# A minibinder against a HicB family antitoxin

An isoleucine on a target strand, just past a pair of prolines, marked the site studied here. A neighboring helix offered further nonpolar side chains, and acidic residues bordered both surfaces. The target was the type II toxin-antitoxin system HicB family antitoxin from Oscillatoria sp. FACHB-1407, possibly a single domain of it.

Target sequence: MSKHHQKSKSKRQIKPSYVIKRVRRANSETGSYVSSKLVDQQLIQQVKHLPDNQKRKVLRELLEDAIESELIHTRQVIVYPDEDNYWVAECPSLPPCISQGETKKEAIENIKEAIQLYLEVLRDEGRSIPEDRFETVIVDV

Starting binder, 64 residues: MAQRVEVLFESELRARLYAAMGGRYARPREVPDGWVVTLETTAEKPSRAVRRMFRIFEEAAAAQ

Here is the predicted structure of the unmutated complex.
């Protein structure tokens, strides 16, 4: 079918009923350290029993370290409801990546898969991976 | 009015990507020389997101 869609496509801003959420790219690292699983559980329990302020500090520092060491990869996504009670997710740093779902959770799961696949396509084709430079700002109107 | 676009991909990765993006509107099919992904809707007035997806598929088809 070669019929072209003539309707103008709008890239205008979406209504402020949407939510911005960071989505982690799936990491296929093998954590096959079976012998260290008991140590991991002990450490997790120690952190869970910390006072909230200390727990937040530990979690923040670990997250920052994981991001810096490239253990966790993230991409910002925009998630919003569509006109037909569907949810849409878009990845601004990877413009072709858009998904839909009947729920917000489904749209997020779908965009995670699309992002993973798009990054694999870029690598397979020898193309550079864009940085995630998306930022949200609040302006007076 | 129903809208339908088909794209032939030589790359399985690209076909899987477009199928993931199209979700329930996309139907992937393996063929002898690659993968076909069909994007189809029966909605008379598709949403902005659906219209955007059709343009993305149309651009992929034009790049063949």
């Amino acid at each position: 079918m070669s019929k072209h869609h003539q309707k103008s496509k709008s890239k205008r801003q979406i209504k402020p009923s949407y939510v911005i959420k960071r989505v982690r790219r799936a990491n296929s690292e093998t954590g096959s350290y079976v012998s260290s699983k008991l140590v991991d559980q002990q450490l997790i329990q120690q952190v869970k029993h910390l006072p909230d302020n200390q727990k937040r500090k530990v979690l923040r520092e670990l997250l920052e370290d994981a991001i810096e060491s490239e253990l966790i990869h993230t991409r910002q996504v925009i998630v919003y409801p569509d006109e037909d009670n569907y949810w849409v997710a878009e990845c601004p740093s990877l413009p072709p990546c858009i998904s839909q779902g009947e729920t917000k959770k489904e749209a997020i799961e779908n965009i995670k898969e699309a992002i993973q696949l798009y990054l694999e396509v870029l690598r397979d084709e020898g193309r550079s991976i864009p940085e995630d430079r998306f930022e949200t700002v609040i302006v007076d109107v | 009015m129903a809208q339908r676009v088909e794209v032939l991909f030589e790359s399985e990765l690209r076909a899987r990507l477009y199928a993931a993006m199209g979700g329930r509107y996309a139907r992937p099919r393996e063929v002898p020389d690659g993968w076909v992904v069909t994007l189809e809707t029966t909605a008379e007035k598709p949403s902005r997101a659906v219209r955007r997806m059709f343009r993305i598929f149309e651009e992929a088809a034009a790049a063949q």

Every structure here, and every gain, loss or lack of change, was a computed estimate rather than a measurement. Mutations were always in the binder, and residues numbered above 64 belong to the target.

The binder's first helix began against the target helix, with L13, R14, R16, L17 and A20 in contact. The loop after it placed R24 by target Y86 and E102. Loop residue S47 and the second helix faced the target's strands and acidic loop.

## The first helix and the loop after it

Design 1 carried R to W at position 16, A to R at 20 and E to T at 58. This variant lost a great deal of predicted affinity and could not be placed reliably. In the first helix, R16 had lain against target L117 and A20 against E113, while E58 had no lasting partner. Arginine might have paired with E113, but the added bulk may have crowded the helices.

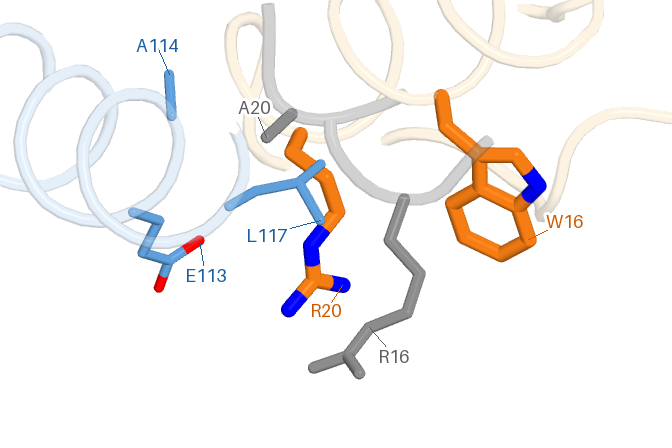
A to R at 20 and R to W at 16 near target E113, A114 and L117, with old side chains gray, new ones orange and target residues blue. The close-ups each come from a single predicted structure, whose polar contacts are dashed; some don't hold up in repeat predictions, and the text doesn't count them.

Design 2 combined Q to N at position 3, R to I at 24 and M to H at 53. This form was predicted to grip the target far less tightly, with no dependable pose. Q3, on the first strand, had no stable contact. Isoleucine could not keep R24's salt bridge with E102, and histidine put a polar ring where M53, in the second helix, had met nonpolar I98.

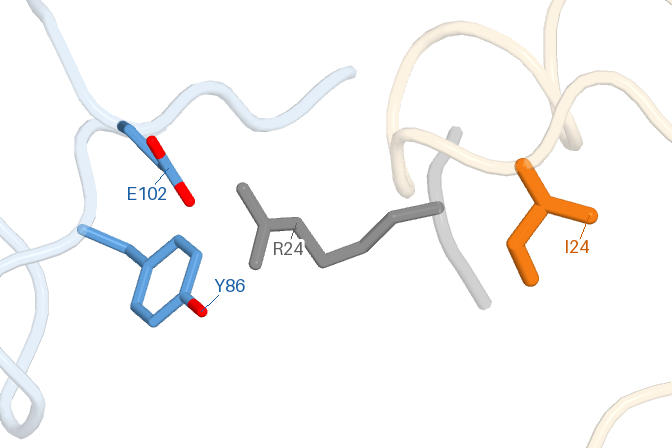
R to I at 24, overlaid on the earlier pose, with target Y86 and E102.

Introducing L to G at position 13, R to S at 24 and R to K at 51 in design 3 sharply lowered predicted binding and left the pose uncertain. L13 had rested on E120, V121 and D124. Glycine offered no side chain and tends to destabilize helices, while serine could not replace the E102 salt bridge. R51 had no consistent partner.

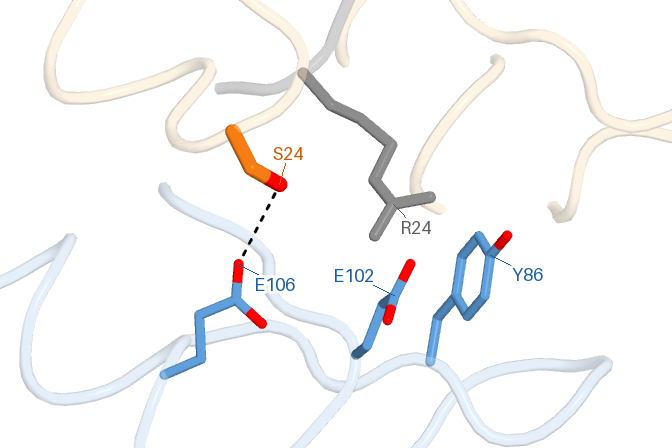
R to S at 24, with target Y86, E102 and E106.

Design 4 tested L to A at position 17, R to P at 48 and M to A at 53, and was a much looser predicted binder than the running best. No trustworthy pose emerged. The alanines probably gave up nonpolar packing, since L17 had covered A114, L117 and Y118, and M53 had covered I98. R48, at the start of the second helix, had only brushed D82.

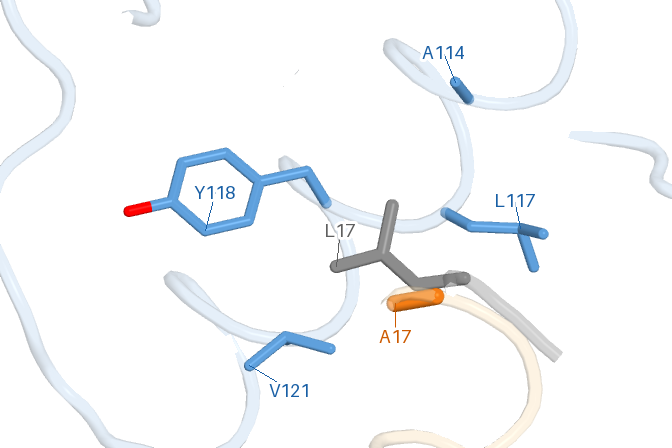
L to A at 17, with target A114, L117, Y118 and V121.

With Q to K at position 3, R to Q at 24 and E to D at 58, design 5 lost much of its modelled affinity and had no reliable pose. Only R24 had made steady contacts, so it was the likeliest cause. Glutamine can form hydrogen bonds, but lacks the reach and charge that arginine had brought to Y86 and E102.

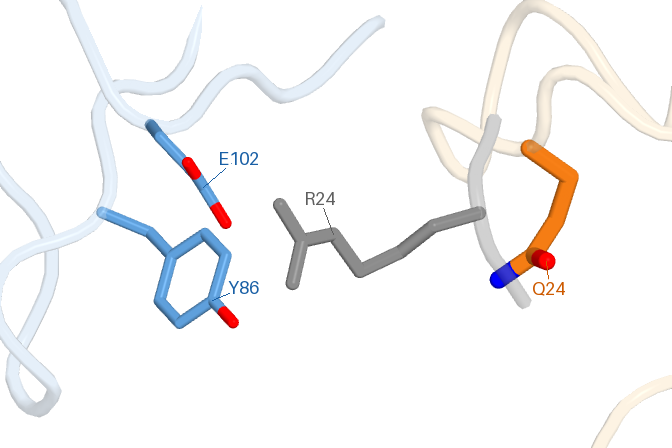
R to Q at 24, overlaid on the earlier pose, with target Y86 and E102.

Design 6, with M to A at position 21, G to A at 23 and Y to V at 25, was predicted to grip less tightly. All three residues, in the first helix and following loop, had only grazed the target. A21 no longer reached C97 or A114, V25 lost Y86, and A23 still skimmed Q100. The binder shifted and R24 gained a salt bridge with D84, so the contacts did not clearly explain the decline.

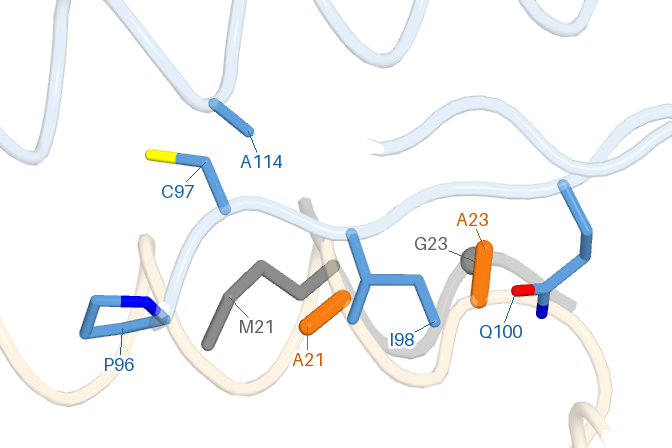
M to A at 21 and G to A at 23, with target P96, C97, I98, Q100 and A114.

## The face along the target helix

Introducing R to I at position 4, R to I at 14 and A to L at 20 in design 7 greatly reduced predicted binding, leaving no credible placement. R4, on the first strand, had no steady partner. R14 had leaned on V121 and formed a salt bridge with E125, which isoleucine could not do. Leucine may also have been too large beside E113.

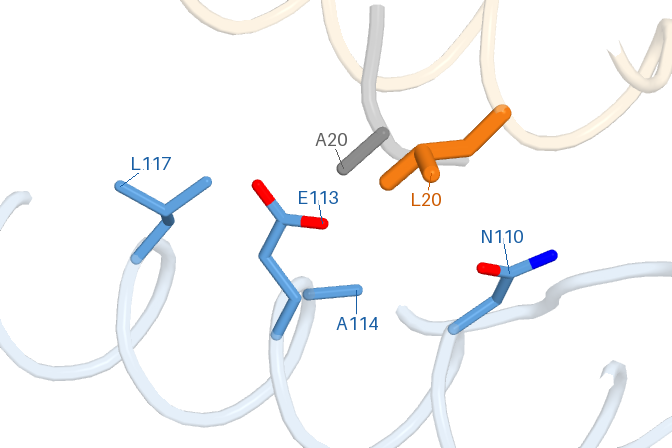
A to L at 20, overlaid on the earlier pose, with target N110, E113, A114 and L117.

Design 8 examined R to K at position 4, R to Q at 14 and L to F at 17, and was computed to bind far more loosely than the running best. K4 stayed out of contact. Q14 kept V121 but exchanged the E125 salt bridge for a hydrogen bond. F17 retained leucine's partners and added P96 and C97, while the pose shifted and M21 settled onto I98. The new packing apparently did not offset the lost charge pair or the displacement.

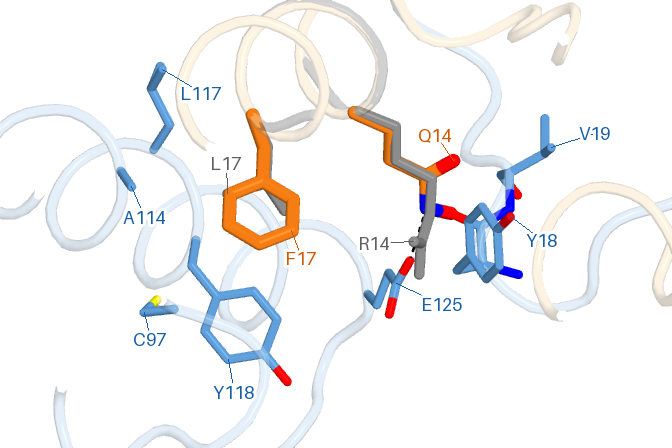
L to F at 17 and R to Q at 14, with the old binder overlaid on the new pose, near target C97, A114, L117, Y118 and E125.

The variant with R to E at position 4, R to K at 16 and A to F at 20, design 9, lost substantial predicted affinity, and its pose was unresolved. Lysine preserved the charge beside L117, while glutamate reversed one away from the interface. Phenylalanine, like arginine and leucine before it, may have overfilled alanine's space against E113.

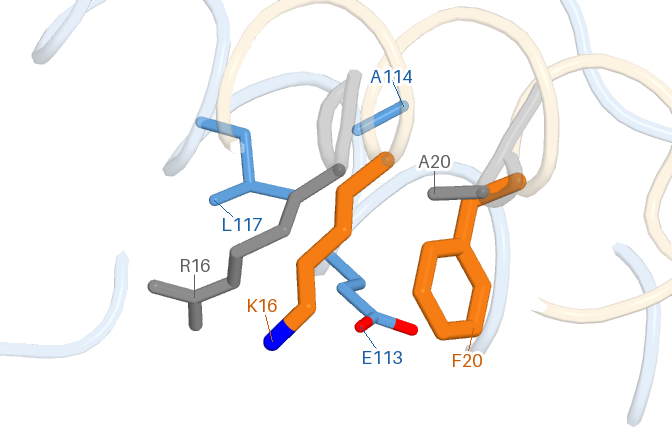
A to F at 20 and R to K at 16, overlaid on the earlier pose, with target E113, A114 and L117.

Design 10 had L to I at position 13, R to L at 24 and R to N at 55. Its modelled grip was far weaker, with no convincing pose. R55 had no stable contact. Isoleucine branches closer to the backbone than leucine and may have fitted poorly against E120 and V121, while position 24 again lost the charge facing E102.

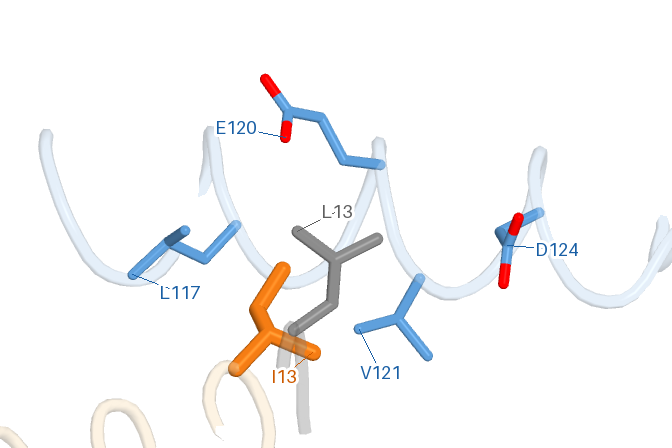
L to I at 13, overlaid on the earlier pose, with target L117, E120, V121 and D124.

Introducing R to K at position 4, L to Y at 13 and R to G at 14 in design 11 cut predicted binding severely and left the placement in doubt. L13 and R14 had both packed against V121. A broad ring at one and no side chain at the other plausibly disrupted that patch, and glycine could not pair with E125.

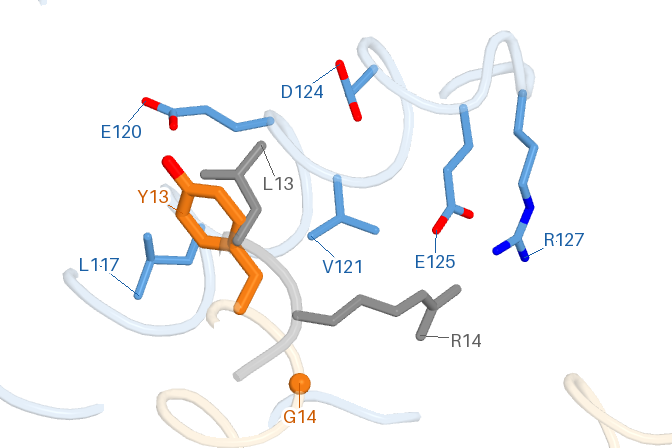
L to Y at 13 and R to G at 14, overlaid on the earlier pose, with target E120, V121, D124, E125 and R127.

Design 12 assessed R to N at position 4, R to S at 16 and R to I at 48, and was a far looser predicted binder than the running best, without a reliable pose. Serine had little to lay against L117, and isoleucine removed a charge near D82. Losing three arginines may also have weakened attraction to this acidic site.

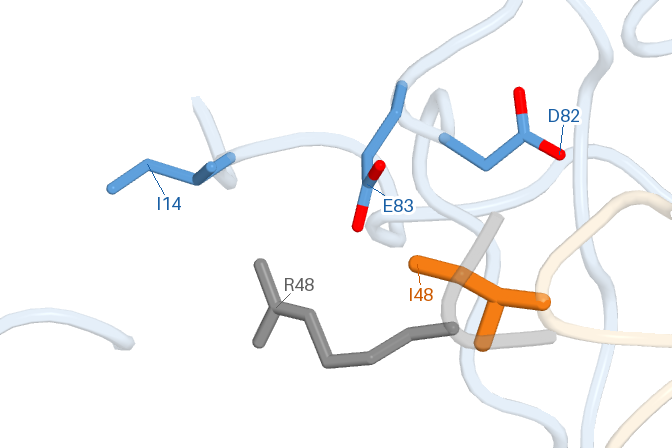
R to I at 48, with target I14, D82 and E83.

Design 13, the variant with R to K at position 14, T to D at 42 and F to L at 54, gained predicted affinity. K14 kept the V121 packing and the E125 salt bridge, and arginine's close approach to the like-charged R127 was gone. Neither D42, in a loop, nor L54, in the second helix, held a target contact. Reduced repulsion may have helped, but the pose also shifted and no mutation was isolated. All three were carried forward in the new running best.

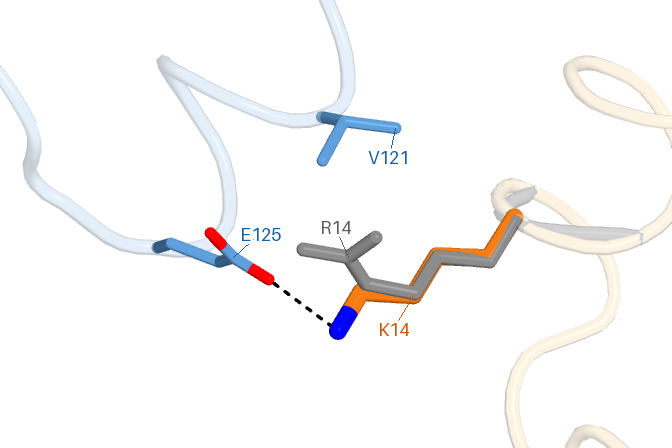
R to K at 14, with the old binder overlaid on the new pose, beside target V121 and E125.

## Both helices and the target's strands

The form with L to V at position 13, P to Q at 32 and A to Q at 49, design 14, was predicted to grip less tightly than the new running best. V13 kept E120 but lost V121, and position 32, in a loop, remained out of contact. In the second helix, Q49 kept V88 and added a hydrogen bond to Q100, but lost alanine's backbone hydrogen bond to D82. R48 also lost its salt bridge and backbone hydrogen bond to E83, and R52 its hydrogen bond to the P95 backbone. These losses probably outweighed the gain.

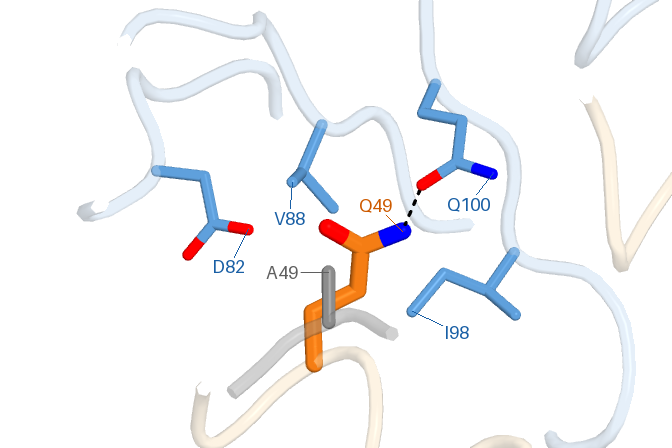
A to Q at 49, with target D82, V88, I98 and Q100.

Introducing L to Y at position 13, Y to S at 25 and A to N at 49 in design 15 lowered computed binding steeply, and no pose was dependable. Y25 had only skimmed D84 and Q100. Tyrosine may again have misfitted against E120 and V121, and asparagine put a polar group where A49 had met nonpolar V88.

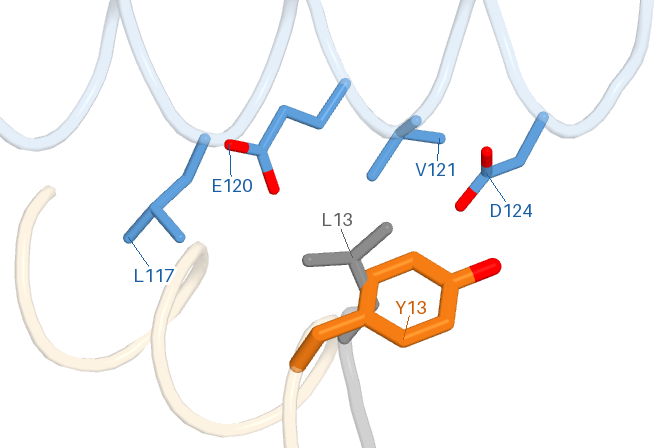
L to Y at 13, with target L117, E120, V121 and D124.

Design 16 evaluated L to F at position 13, K to L at 14 and E to I at 30. It was predicted to bind much more loosely than the running best and could not be placed with assurance. E30, on the second strand, had no steady partner. Leucine could not sustain the E125 salt bridge, and phenylalanine may have been too broad beside V121.

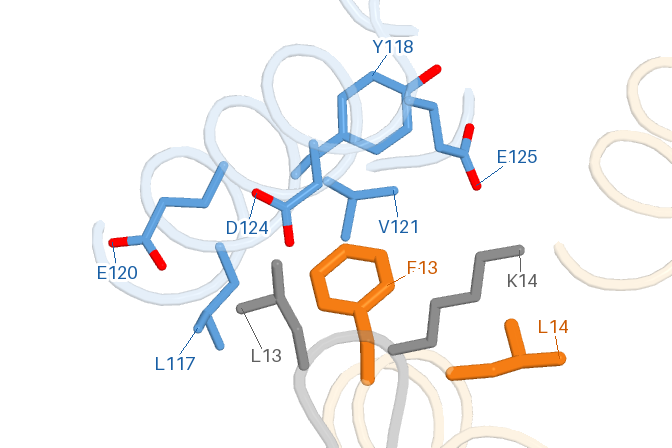
L to F at 13 and K to L at 14, overlaid on the earlier pose, with target E120, V121, D124 and E125.

With R to Q at position 16, M to Q at 21 and R to W at 52, design 17 suffered a large loss of predicted affinity. Q16 still met L117, and Q21 packed on P96 and C97 with a hydrogen bond to the P96 backbone. W52 lay against E90 and I98, but lacked arginine's E90 salt bridge and hydrogen bond to the P95 backbone. The binder moved, and R48 lost its bonds to E83. Packing seemed a poor substitute for these charge pairs.

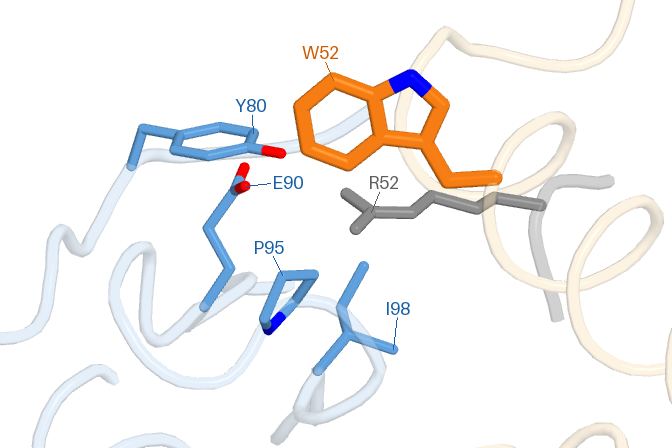
R to W at 52, with target Y80, E90, P95 and I98.

Design 18, with S to F at position 47, R to M at 48 and R to K at 52, had a far weaker predicted grip and an uncertain pose. Phenylalanine lacked the hydroxyl suited to S47's hydrogen bonds with D82 and D84, and methionine could not form R48's salt bridge with E83. Lysine kept its charge but may not have spanned E90, P95 and I98 as arginine had.

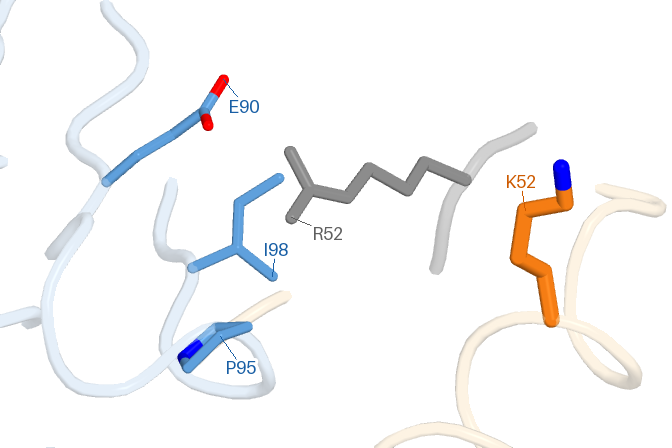
R to K at 52, overlaid on the earlier pose, with target E90, P95 and I98.

Introducing A to H at position 19, G to L at 23 and A to Y at 49 in design 19 raised predicted binding. H19, in the first helix, made no lasting contact. L23 packed on Q100 and N110, where glycine had no steady partner. Y49 traded V88 for I98, S99 and Q100 while keeping the backbone hydrogen bond to D82. Elsewhere, L17 reached V121, R48 added a backbone hydrogen bond to D82 and R51 formed a salt bridge with E83, although R52 lost its bond to P95. The leucine and the flat ring plausibly covered more of the target without disturbing the acidic loop, but their shares could not be separated. All three mutations were kept.

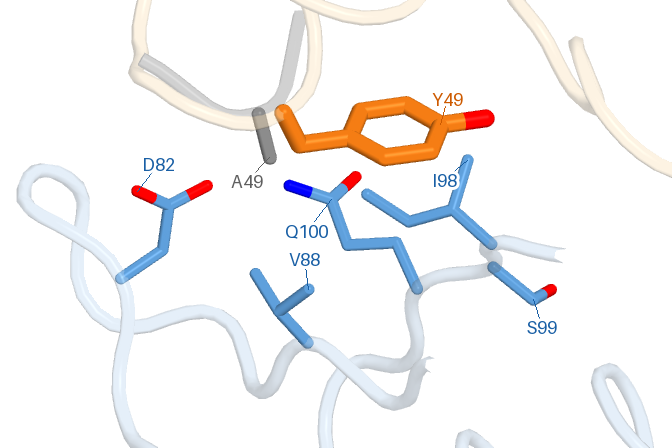
A to Y at 49, with target D82, V88, I98, S99 and Q100.

## The whole interface

Design 19 was the best overall, with far stronger predicted binding than the start and a confidently modelled interface. It differed from the start by K14, H19, L23, D42, Y49 and L54.

Final binder: MAQRVEVLFESELKARLYHAMGLRYARPREVPDGWVVTLETDAEKPSRYVRRMLRIFEEAAAAQ

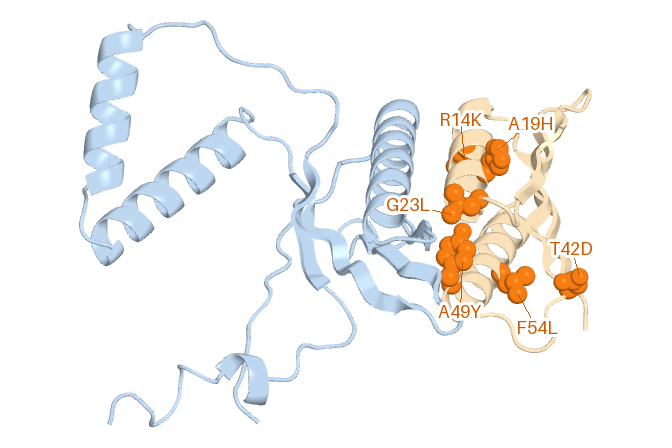
The final complex, with the target pale blue, the binder pale orange and side chains that differ from the start as orange spheres.

Because mutations always came in groups, each positional preference was an inference. Along the target helix, the predictions favored leucine at binder positions 13 and 17, against V121 and its neighbors, with arginine at 16 over L117 and a small alanine at 20 by E113. Position 14 favored a positive charge for E125, with lysine in the best design.

Across the strands, they favored leucine at 23 against Q100 and N110, and tyrosine at 49 over I98, S99 and Q100. Arginine stayed at 24, finally packing on Y86 and hydrogen bonding to Q100 in place of its original E102 salt bridge. The acidic edge suited serine at 47 for D82, backbone hydrogen bonds from 48 and 49, arginines at 48 and 51 for E83, and arginine at 52 for E90.

The predictions argued against enlarging position 20, reshaping the leucines at 13 and 17, placing an amide side chain at 49, or removing the positive charges at 14, 16, 24, 48 and 52. They favored added packing that left the bonds to the target's D82, E83, E90 and E125 intact.